# Binder notes: the crystallin-type Greek key domain

The most distinctive residue of this site is an arginine at the end of a strand rich in aromatics, so a binder meets positive charge and greasy ring surface side by side. The target is a beta/gamma crystallin "Greek key" domain-containing protein from Gnathostomata, and the sequence shown may be one domain of it. This fold is best known from the crystallins of the eye lens. The binder is a small helical protein of 67 residues.

Every pose, contact and change in binding on this page is computed, not measured at the bench.

Target sequence: MRIYERPDFGGQMMEFMDDCPSVYDRFRYRDIHSCHVMDGYWIFYEHPNYRGRQYFMRLGEYRRYSDWGATCSTIGSFCHF

Starting design: SNAVEQLSPEQIEALRRVARRRRERGLSTDAAQAVLASGGKLSDAAIDRLQAQADRNYEEEERRRRQ

This is the structural model for those sequences.
């Protein structure tokens, strides 16, 4: 999965193949504005350590955080399965 | 059949490893179990049901925290 700093796959990008317990520790931002899910299933969590509101992600392109049903861009952790 | 497609033995083992890792981290295994039960692929309807349940759990948790 690729995560992006800005909408429409803009700004800083990082690619992940597995779980991330702290997005800020790896990505240095507390926010994800767009992402591309290329394989499997992913769950986004509002807070680090898999806490807070959850968003179930499917394969595809999410050009902005409202595309995964969120009202804000804050994502603290995520899981892969 | 009830499944869209069957998982290979290799895919079954990979999902079992994912479920075990999630349990060790204190996370729900519901999504991994749903993939296993569905024969390898979650339908859009199944994902929507998982999301709706997660939303209900979150709202209940937020209500308790604010009281």
């Amino acid at each position: 999965m690729r995560i992006y700093e800005r909408p429409d796959f803009g700004g800083q990008m990082m690619e992940f193949m597995d779980d991330c317990p702290s997005v800020y520790d790896r990505f240095r931002y507390r926010d994800i504005h767009s992402c591309h899910v290329m394989d499997g299933y992913w769950i986004f969590y509002e807070h680090p350590n898999y806490r807070g509101r959850q968003y179930f992600m499917r394969l595809g392109e999410y050009r902005r955080y409202s595309d995964w049903g969120a009202t804000c861009s804050t994502i603290g952790s995520f899981c892969h399965f | 059949s009830n499944a869209v497609e069957q998982l290979s033995p290799e895919q079954i083992e990979a999902l079992r490893r994912v479920a075990r890792r999630r349990r060790e981290r204190g996370l729900s295994t519901d999504a991994a179990q749903a993939v296993l039960a569905s024969g390898g692929k979650l339908s859009d309807a199944a994902i929507d049901r998982l999301q709706a349940q997660a939303d209900r759990n979150y709202e209940e948790e937020e209500r308790r925290r604010r009281q």

The arginine is target R58. In the starting design, binder D44 and D48 both form salt bridges with it. Around it lie target Y41 and F56, met by binder residues such as L42, I47, L50 and Q51. Further off, binder V18, A31 and V35 lie against target F81, and binder Y58 rests on target G52 and R53. Each mutant below is compared with the parent, meaning the best design so far. At the outset, that is the starting design.

## I47F

Binder I47 sits in the third helix, where its side chain packs against target Y41 and R58. The change swaps a branched aliphatic residue for a larger aromatic one.

I47F is predicted to be binding-neutral, and the parent stays as it was. F47 keeps Y41 and R58 and adds target F56 and M57. Binder A54 also gains F56, while binder Q51 loses its packing there. That trade may be why the wider contact brings no net gain.

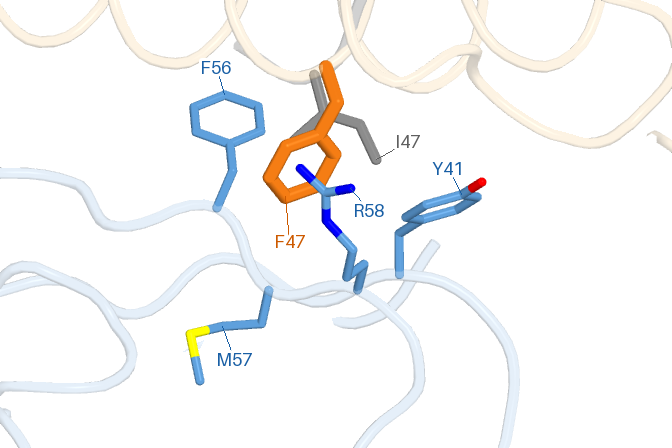
Close-up of I47F, with the old side chain in gray, the new one in orange and target residues Y41, F56, M57 and R58 in blue. Each close-up shows one of several predicted models, with close polar atoms joined by dashes; the text counts only contacts that most of the models share.

## R21K, L42K and L50P

Three changes arrive together. Binder R21, in the first helix, forms a salt bridge with target D18. Binder L42, in a short strand, packs on target Y41 and also bonds to it through its own backbone. Binder L50, in the third helix, packs on target F56.

Against the target, the triple mutant is predicted to perform far worse than the parent, which is kept. The model offers no trustworthy placement for the new side chains. A lysine in place of a leucine beside Y41, and a proline inside a helix, are both plausible sources of trouble, but this mutant cannot separate them.

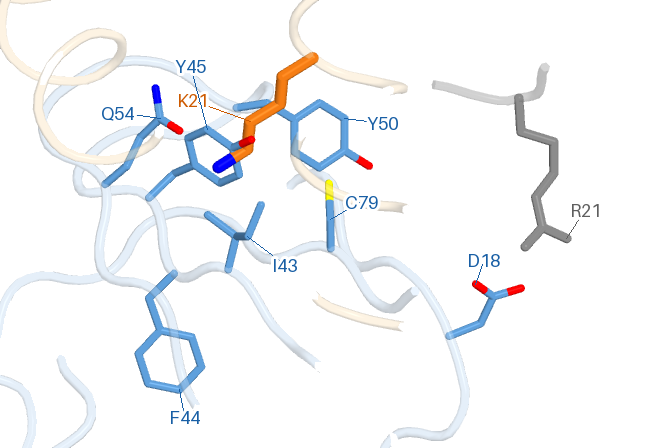
Close-up of R21K, laid onto the earlier design's pose, with target residues D18, Y45 and Y50 among those drawn.

## Q51Y

Binder Q51 lies in the third helix. Its side chain hydrogen-bonds to the backbone of target Q54 and F56, and it also packs on the F56 ring. The change brings in a bulkier aromatic residue.

Q51Y seems to diminish affinity, by a plain margin in the prediction, so the parent is unchanged. No reliable pose comes with it. Tyrosine has a polar group but lacks glutamine's compact amide, which probably suits this stretch of exposed backbone better.

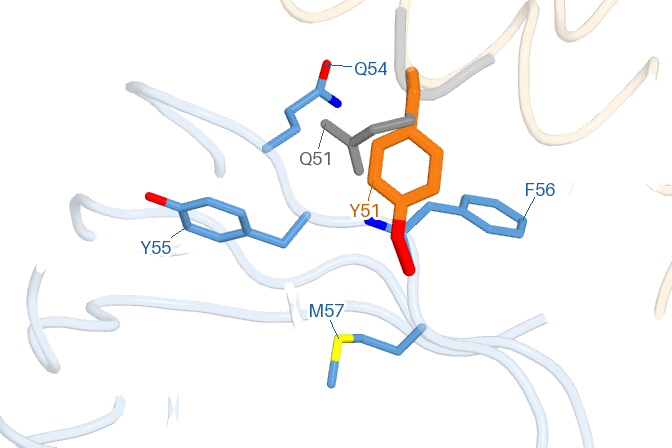
Close-up of Q51Y, with target residues Q54, Y55, F56 and M57.

## L50K

Binder L50 is tested alone here. In the parent it packs on target F56, and the change puts a long, positively charged side chain in its place.

Computed L50K vs. the parent: strongly negative for binding. The parent stands. The interface is no longer placed with confidence, so there are no new contacts to read. The likely reason is simple: a charged lysine is a poor substitute for a greasy side chain against a phenylalanine.

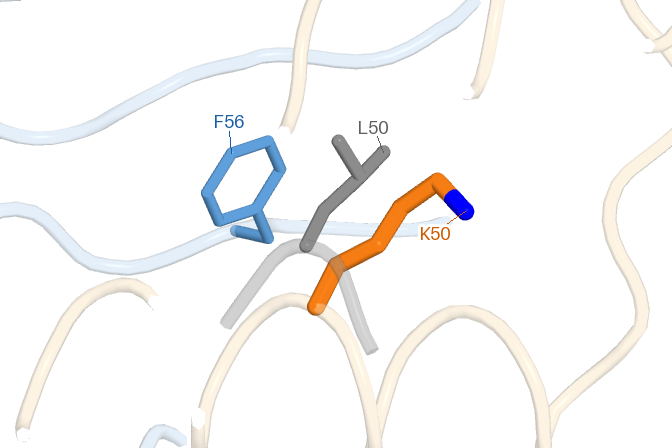
Close-up of L50K, with target residue F56.

## L27P

Binder L27 sits in the loop after the first helix and packs on target Y50. The change replaces it with the more rigid proline.

L27P is worth a look, because it is not predicted to move binding to the target, and the parent remains in place. P27 touches target Y45 as well as Y50. Nearby, binder R17 picks up target H80 and F81, while V18 loses F81, R21 loses its salt bridge with D18, and R22 loses its hydrogen bond to Y45. Gains and losses appear to offset each other.

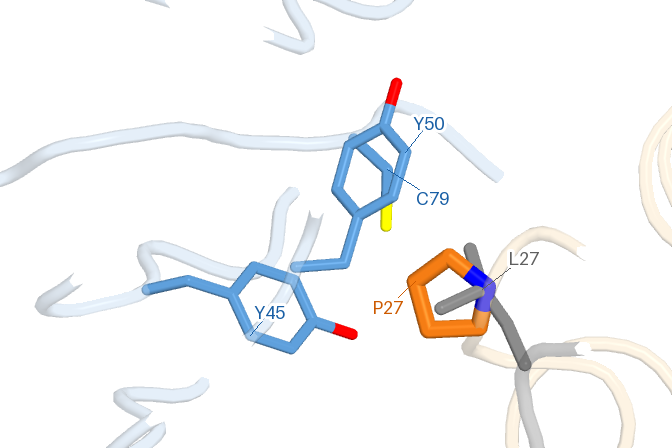
Close-up of L27P, with target residues Y45, Y50 and C79.

## A31L, A32L and Q51K

Two of these changes enlarge small residues in the binder's second helix: A31 packs on target F81, and its neighbor A32 only grazes it. The third puts a lysine at Q51, the residue that bonds to the backbone of target Q54 and F56.

The predicted grip of this mutant on the target loosens, plainly though not drastically, and the parent is retained. None of the three new side chains has a dependable position. Losing the glutamine amide may contribute, as may the added bulk near F81, but the changes are not tested apart here.

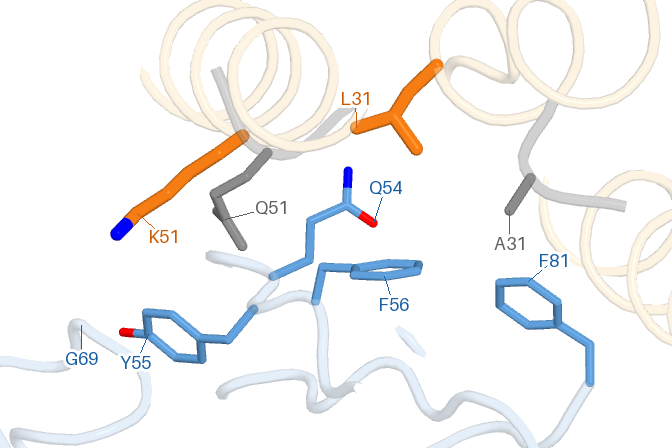
Close-up of Q51K and A31L, with target residues Q54, Y55, F56, G69 and F81.

## A31E, L42E and D44T

Here the binder's A31, against target F81, and L42, against target Y41, both become glutamate. D44, at the third helix, becomes threonine and gives up the negative charge that pairs with target R58.

The combination is a large predicted loss for binding, and the parent does not change. The model cannot settle on a pose. The mutant places charge where the parent has nonpolar contacts and removes charge where the parent has a salt bridge, so a mismatch at either point could be to blame.

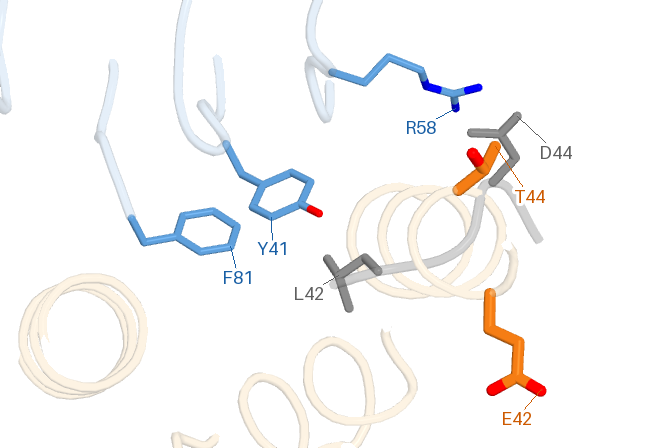
Close-up of L42E and D44T, laid onto the earlier design's pose, with target residues Y41, R58 and F81.

## I47L

Binder I47 comes up again, packed on target Y41 and R58. This change keeps the side chain aliphatic and about the same size, altering only its shape.

Against the target, the I47L form is predicted to perform on a par with the parent, which carries on. L47 touches the same two residues, Y41 and R58. Since the phenylalanine mutant is neutral too, this spot seems to accept various nonpolar side chains.

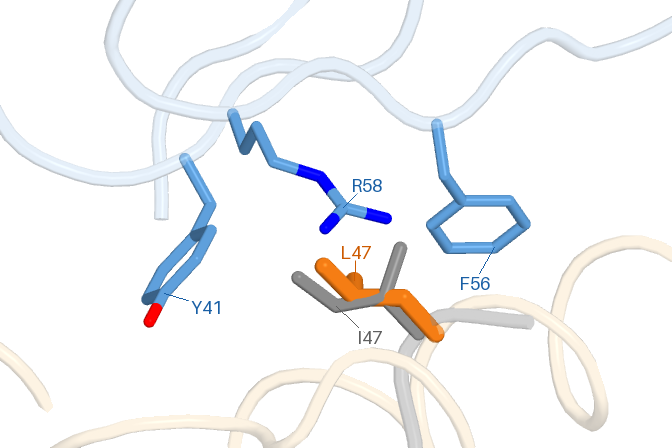
Close-up of I47L, with target residues Y41, F56 and R58.

## L42R

Binder L42 is now changed alone. Its side chain packs on target Y41, and its backbone hydrogen-bonds to the same residue. Arginine is longer and carries a positive charge.

L42R seems to diminish affinity, again by a plain margin in the prediction, and the parent holds. The new arginine has no confident placement. Replacing a nonpolar side chain with a charged one probably weakens the packing on Y41.

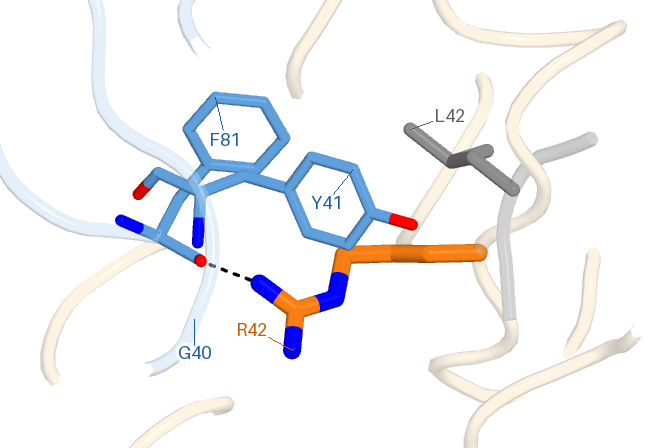
Close-up of L42R, with target residues G40, Y41 and F81.

## Q51G

This change strips binder Q51 of its side chain altogether. With it go the means to bond to the backbone of target Q54 and F56 and to pack on the F56 ring.

Computed Q51G vs. the parent: strongly negative for binding, so the parent is kept. No firm pose remains. Glycine can supply neither the amide nor the packing, which fits the size of the drop.

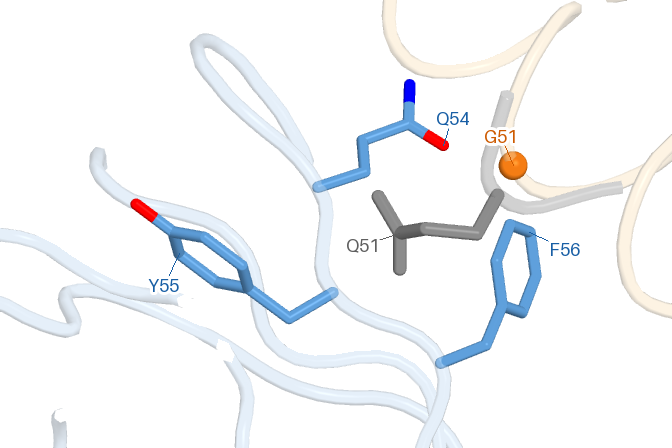
Close-up of Q51G, with target residues Q54, Y55 and F56.

## L27E

The loop residue L27 returns, packed in the parent on target Y50. This time the change introduces a negative charge.

L27E is worth a look, because it is predicted to improve binding to the target by a wide margin. It becomes the new parent. E27 itself only brushes target Q54, but the whole binder shifts. Binder E5 now hydrogen-bonds to target Y41, L7 packs on Y41, and Q11 packs on F81. The old contacts from V18 to F81, R21 to D18 and R22 to Y45 are gone. The benefit more likely comes with the new pose than from any direct contact by the glutamate.

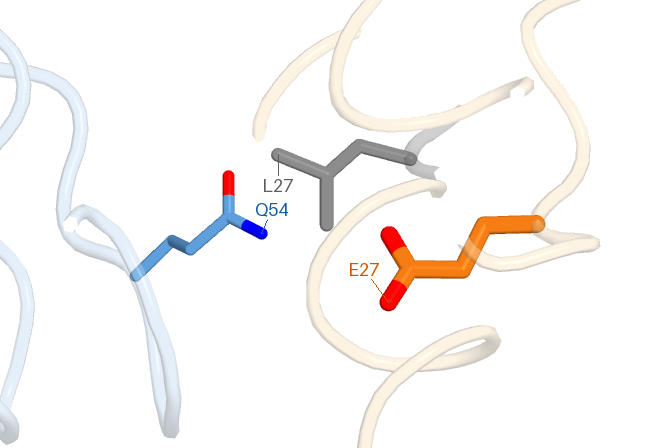
Close-up of L27E, with the old binder laid onto the new pose and target residue Q54 drawn.

## E5L, R22Y and I47F

Three changes are made to the L27E parent. Binder E5, near the start of the chain, hydrogen-bonds to target Y41. R22, in the first helix, hydrogen-bonds to target Q54 and packs on F56. I47 packs on target Y41 and R58.

The predicted grip of the triple mutant on the target tightens clearly, and all three changes are carried forward. L5 packs on Y41 in place of the hydrogen bond. Y22 keeps a hydrogen bond to Q54 and packs on it too. F47 reaches Y41, F56, M57 and R58, and binder A54 gains F56. More nonpolar and aromatic contact may help, but the share of each change is unknown. I47F is neutral alone, though that test is in the earlier pose.

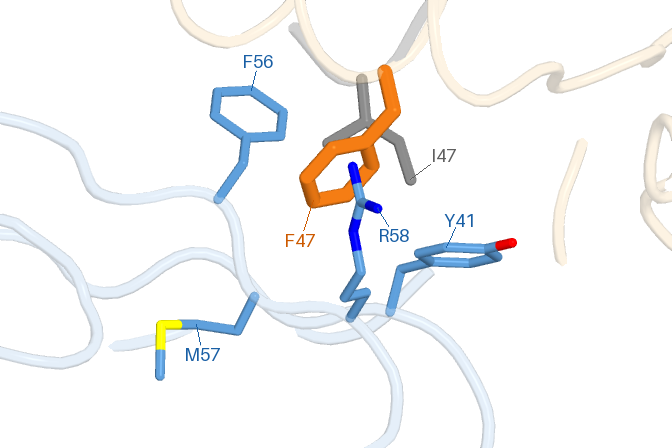
Close-up of I47F, with target residues Y41, F56, M57 and R58.

## Y58D

Binder Y58, far along the third helix, packs on target G52 and R53. The change trades a large aromatic ring for a short acidic side chain, with arginines close by on the target.

Y58D is a large predicted loss for binding, and the parent is left alone. D58 still packs on R53 and hydrogen-bonds to the backbone of Q54. However, binder R25 loses contacts with target N49 and R51, and Q51 loses its bond to the backbone of Q54. The small acid probably cannot replace the broad surface of the tyrosine.

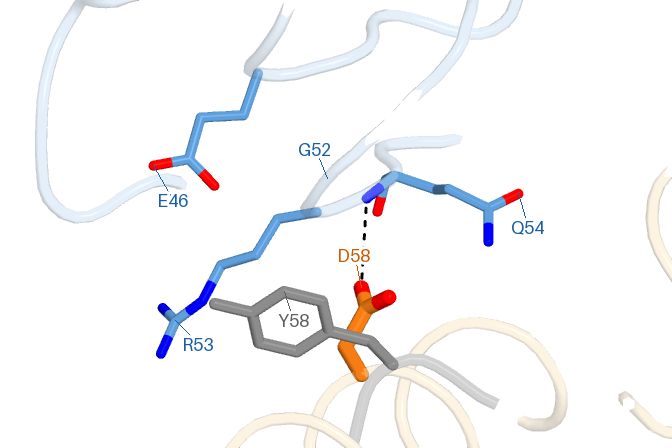
Close-up of Y58D, with target residues E46, G52, R53 and Q54.

## Q11W

Binder Q11, in the first helix, packs on target F81, the last residue of the target chain. The change puts the largest natural side chain there.

Against the target, the Q11W form is predicted to perform far worse than the parent, which stays in place. Yet W11 touches more than before: G40, H80 and F81. The contacts alone do not explain the drop. Tryptophan's bulk may carry a cost that they do not show.

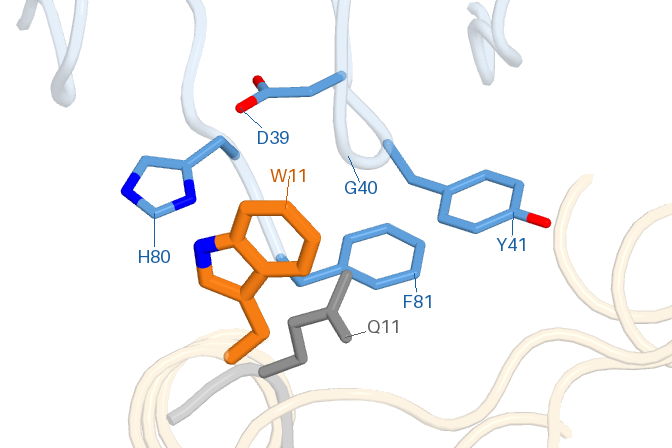
Close-up of Q11W, with target residues G40, Y41, H80 and F81 among those drawn.

## Q51L

Binder Q51 still bonds to the backbone of target Q54 and F56 and packs on F56. Leucine is similar in size but has no polar group.

Q51L seems to diminish affinity, and strongly so in the prediction, leaving the parent as it was. The pose is no longer dependable. Leucine could in principle still pack on the ring, so the missing amide is the likelier problem.

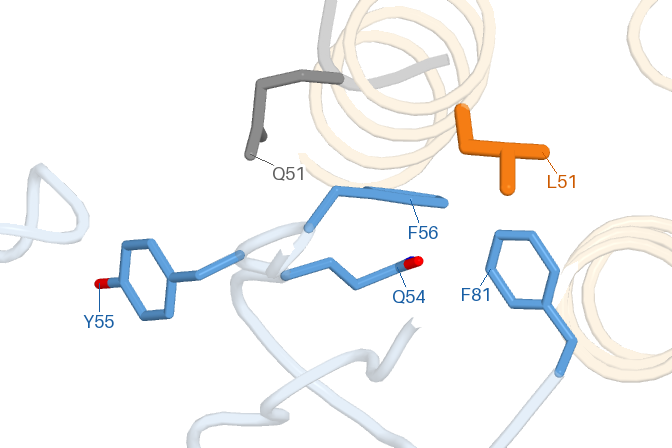
Close-up of Q51L, laid onto the earlier design's pose, with target residues Q54, Y55, F56 and F81.

## L15K

Binder L15 lies in the first helix and packs on target F81. The change replaces it with lysine, within reach of acidic residues on the target.

Computed L15K vs. the parent: strongly negative for binding. The parent persists. K15 does form a salt bridge with target D19, hydrogen-bonds to the backbone of H80 and still packs on F81. But the pose shifts, and L7 loses Y41 while Q11 and A14 lose F81. V18, A31 and V35 make new contacts with Y50, F56 and F81. A charged side chain probably disturbs this nonpolar patch by more than its new polar contacts repay.

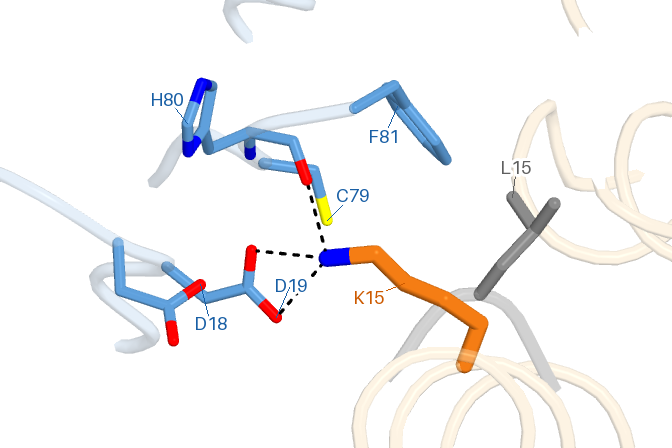
Close-up of L15K, with the old binder laid onto the new pose and target residues D18, D19, H80 and F81 among those drawn.

## L7A, R25D and A54E

This mutant combines three changes in the binder. L7 packs on target Y41 and F81. R25 hydrogen-bonds to the backbone of target N49 and Y50 and packs on R51, despite the like charge. A54 packs on target Q54 and F56.

The mutant is worth a look, because it is predicted to impair binding to the target severely, so the parent goes on unchanged. A7 and D25 hold no steady contact, while E54 keeps its neighbors and adds a hydrogen bond to the backbone of Q54. The binder also shifts, rearranging several contacts along the first helix. Lost side-chain reach at positions 7 and 25 may matter, but the blame cannot be divided.

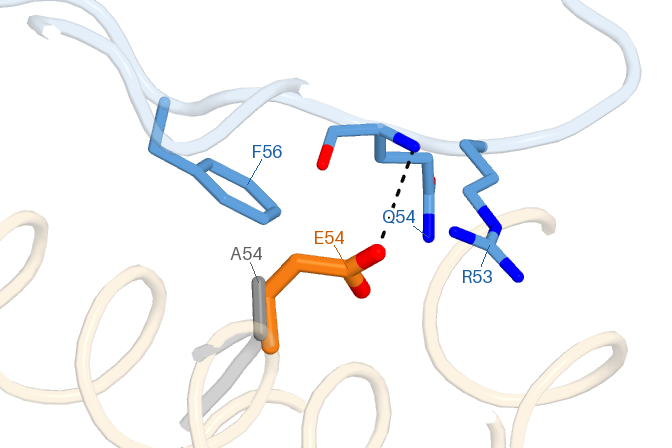
Close-up of A54E, with the old binder laid onto the new pose and target residues R53, Q54 and F56.

## L5Q

Binder L5, brought in with the earlier trio, packs on target Y41. The change swaps it for a polar, uncharged glutamine.

The predicted grip of the L5Q mutant on the target tightens clearly, and Q5 is carried into the new parent. The contacts give no obvious reason, since Q5 hardly meets Y41. A polar side chain may simply be better suited to a position this lightly engaged.

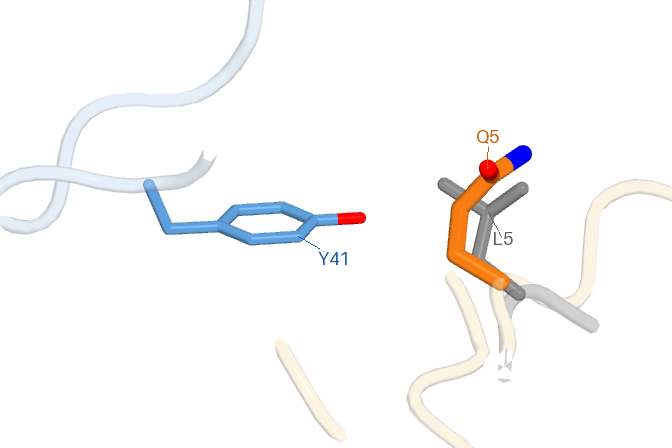
Close-up of L5Q, with target residue Y41.

## V18I

Binder V18, in the first helix, packs on target I43 in the current pose. Isoleucine is the same kind of side chain, slightly larger.

V18I is predicted to be binding-neutral, and the parent stays. I18 keeps I43 and adds target C79 and F81. The extra nonpolar contact does not register as a gain, perhaps because it is small.

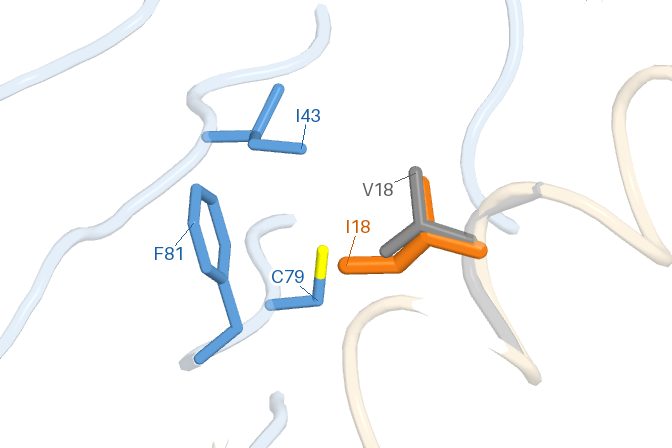
Close-up of V18I, with target residues I43, C79 and F81.

## The overall best

The best design is the L5Q mutant. Relative to the starting design it carries E5Q, R22Y, L27E and I47F, and it is predicted to bind far better. The model is confident of its interface, though whether it binds in reality is unknown.

Final design: SNAVQQLSPEQIEALRRVARRYRERGESTDAAQAVLASGGKLSDAAFDRLQAQADRNYEEEERRRRQ

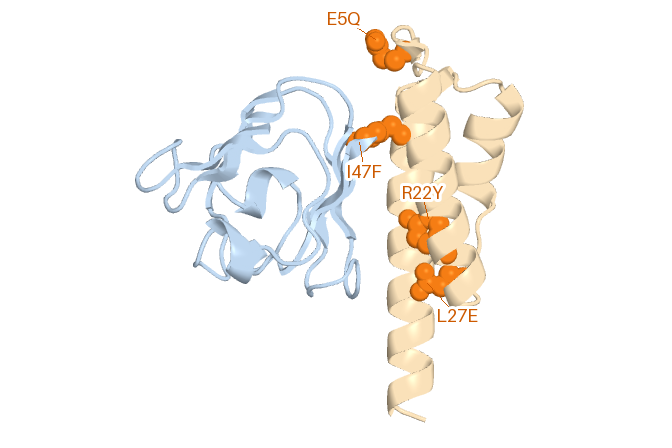
The whole final complex, with the target in pale blue, the binder in pale orange and the side chains that differ from the start as orange spheres.

## What this target wants from a binder

The predictions favor a third helix that meets the target's aromatic strand with nonpolar side chains and one well-placed amide. Position 50 wants a greasy residue against target F56, since lysine alone costs a great deal. Position 51 wants glutamine: tyrosine, glycine and leucine each lose out alone, and lysine appears only in a losing combination. Position 47 is more forgiving, with isoleucine, leucine and phenylalanine level in the starting pose.

Position 42 is best left nonpolar against target Y41. Arginine there is worse by itself, while lysine and glutamate are seen only within losing groups. Position 58 favors tyrosine over aspartate on G52 and R53, even with arginine nearby. For target R58, acids at 44 and 48 make sensible partners, but D44 is changed only alongside others and D48 never is.

On the first helix, position 15 should stay nonpolar against target F81, and a lysine that finds an acidic partner still fails. Position 11 favors glutamine over tryptophan, a warning that more contact is not always better. Position 18 takes valine or isoleucine equally well.

Some gains come from residues that touch little. Glutamate at 27 is strongly favored over leucine, while proline merely matches leucine, so packing on Y50 from that loop is dispensable. At position 5, glutamine beats leucine, but it is never compared directly with the original glutamate. Y22 belongs to a winning trio, and its own share is unknown. The roles of L7, R25 and A54 are likewise unresolved. The main things to avoid are charge against the aromatic patches, loss of the amide at 51, and bulk added only to gain contacts.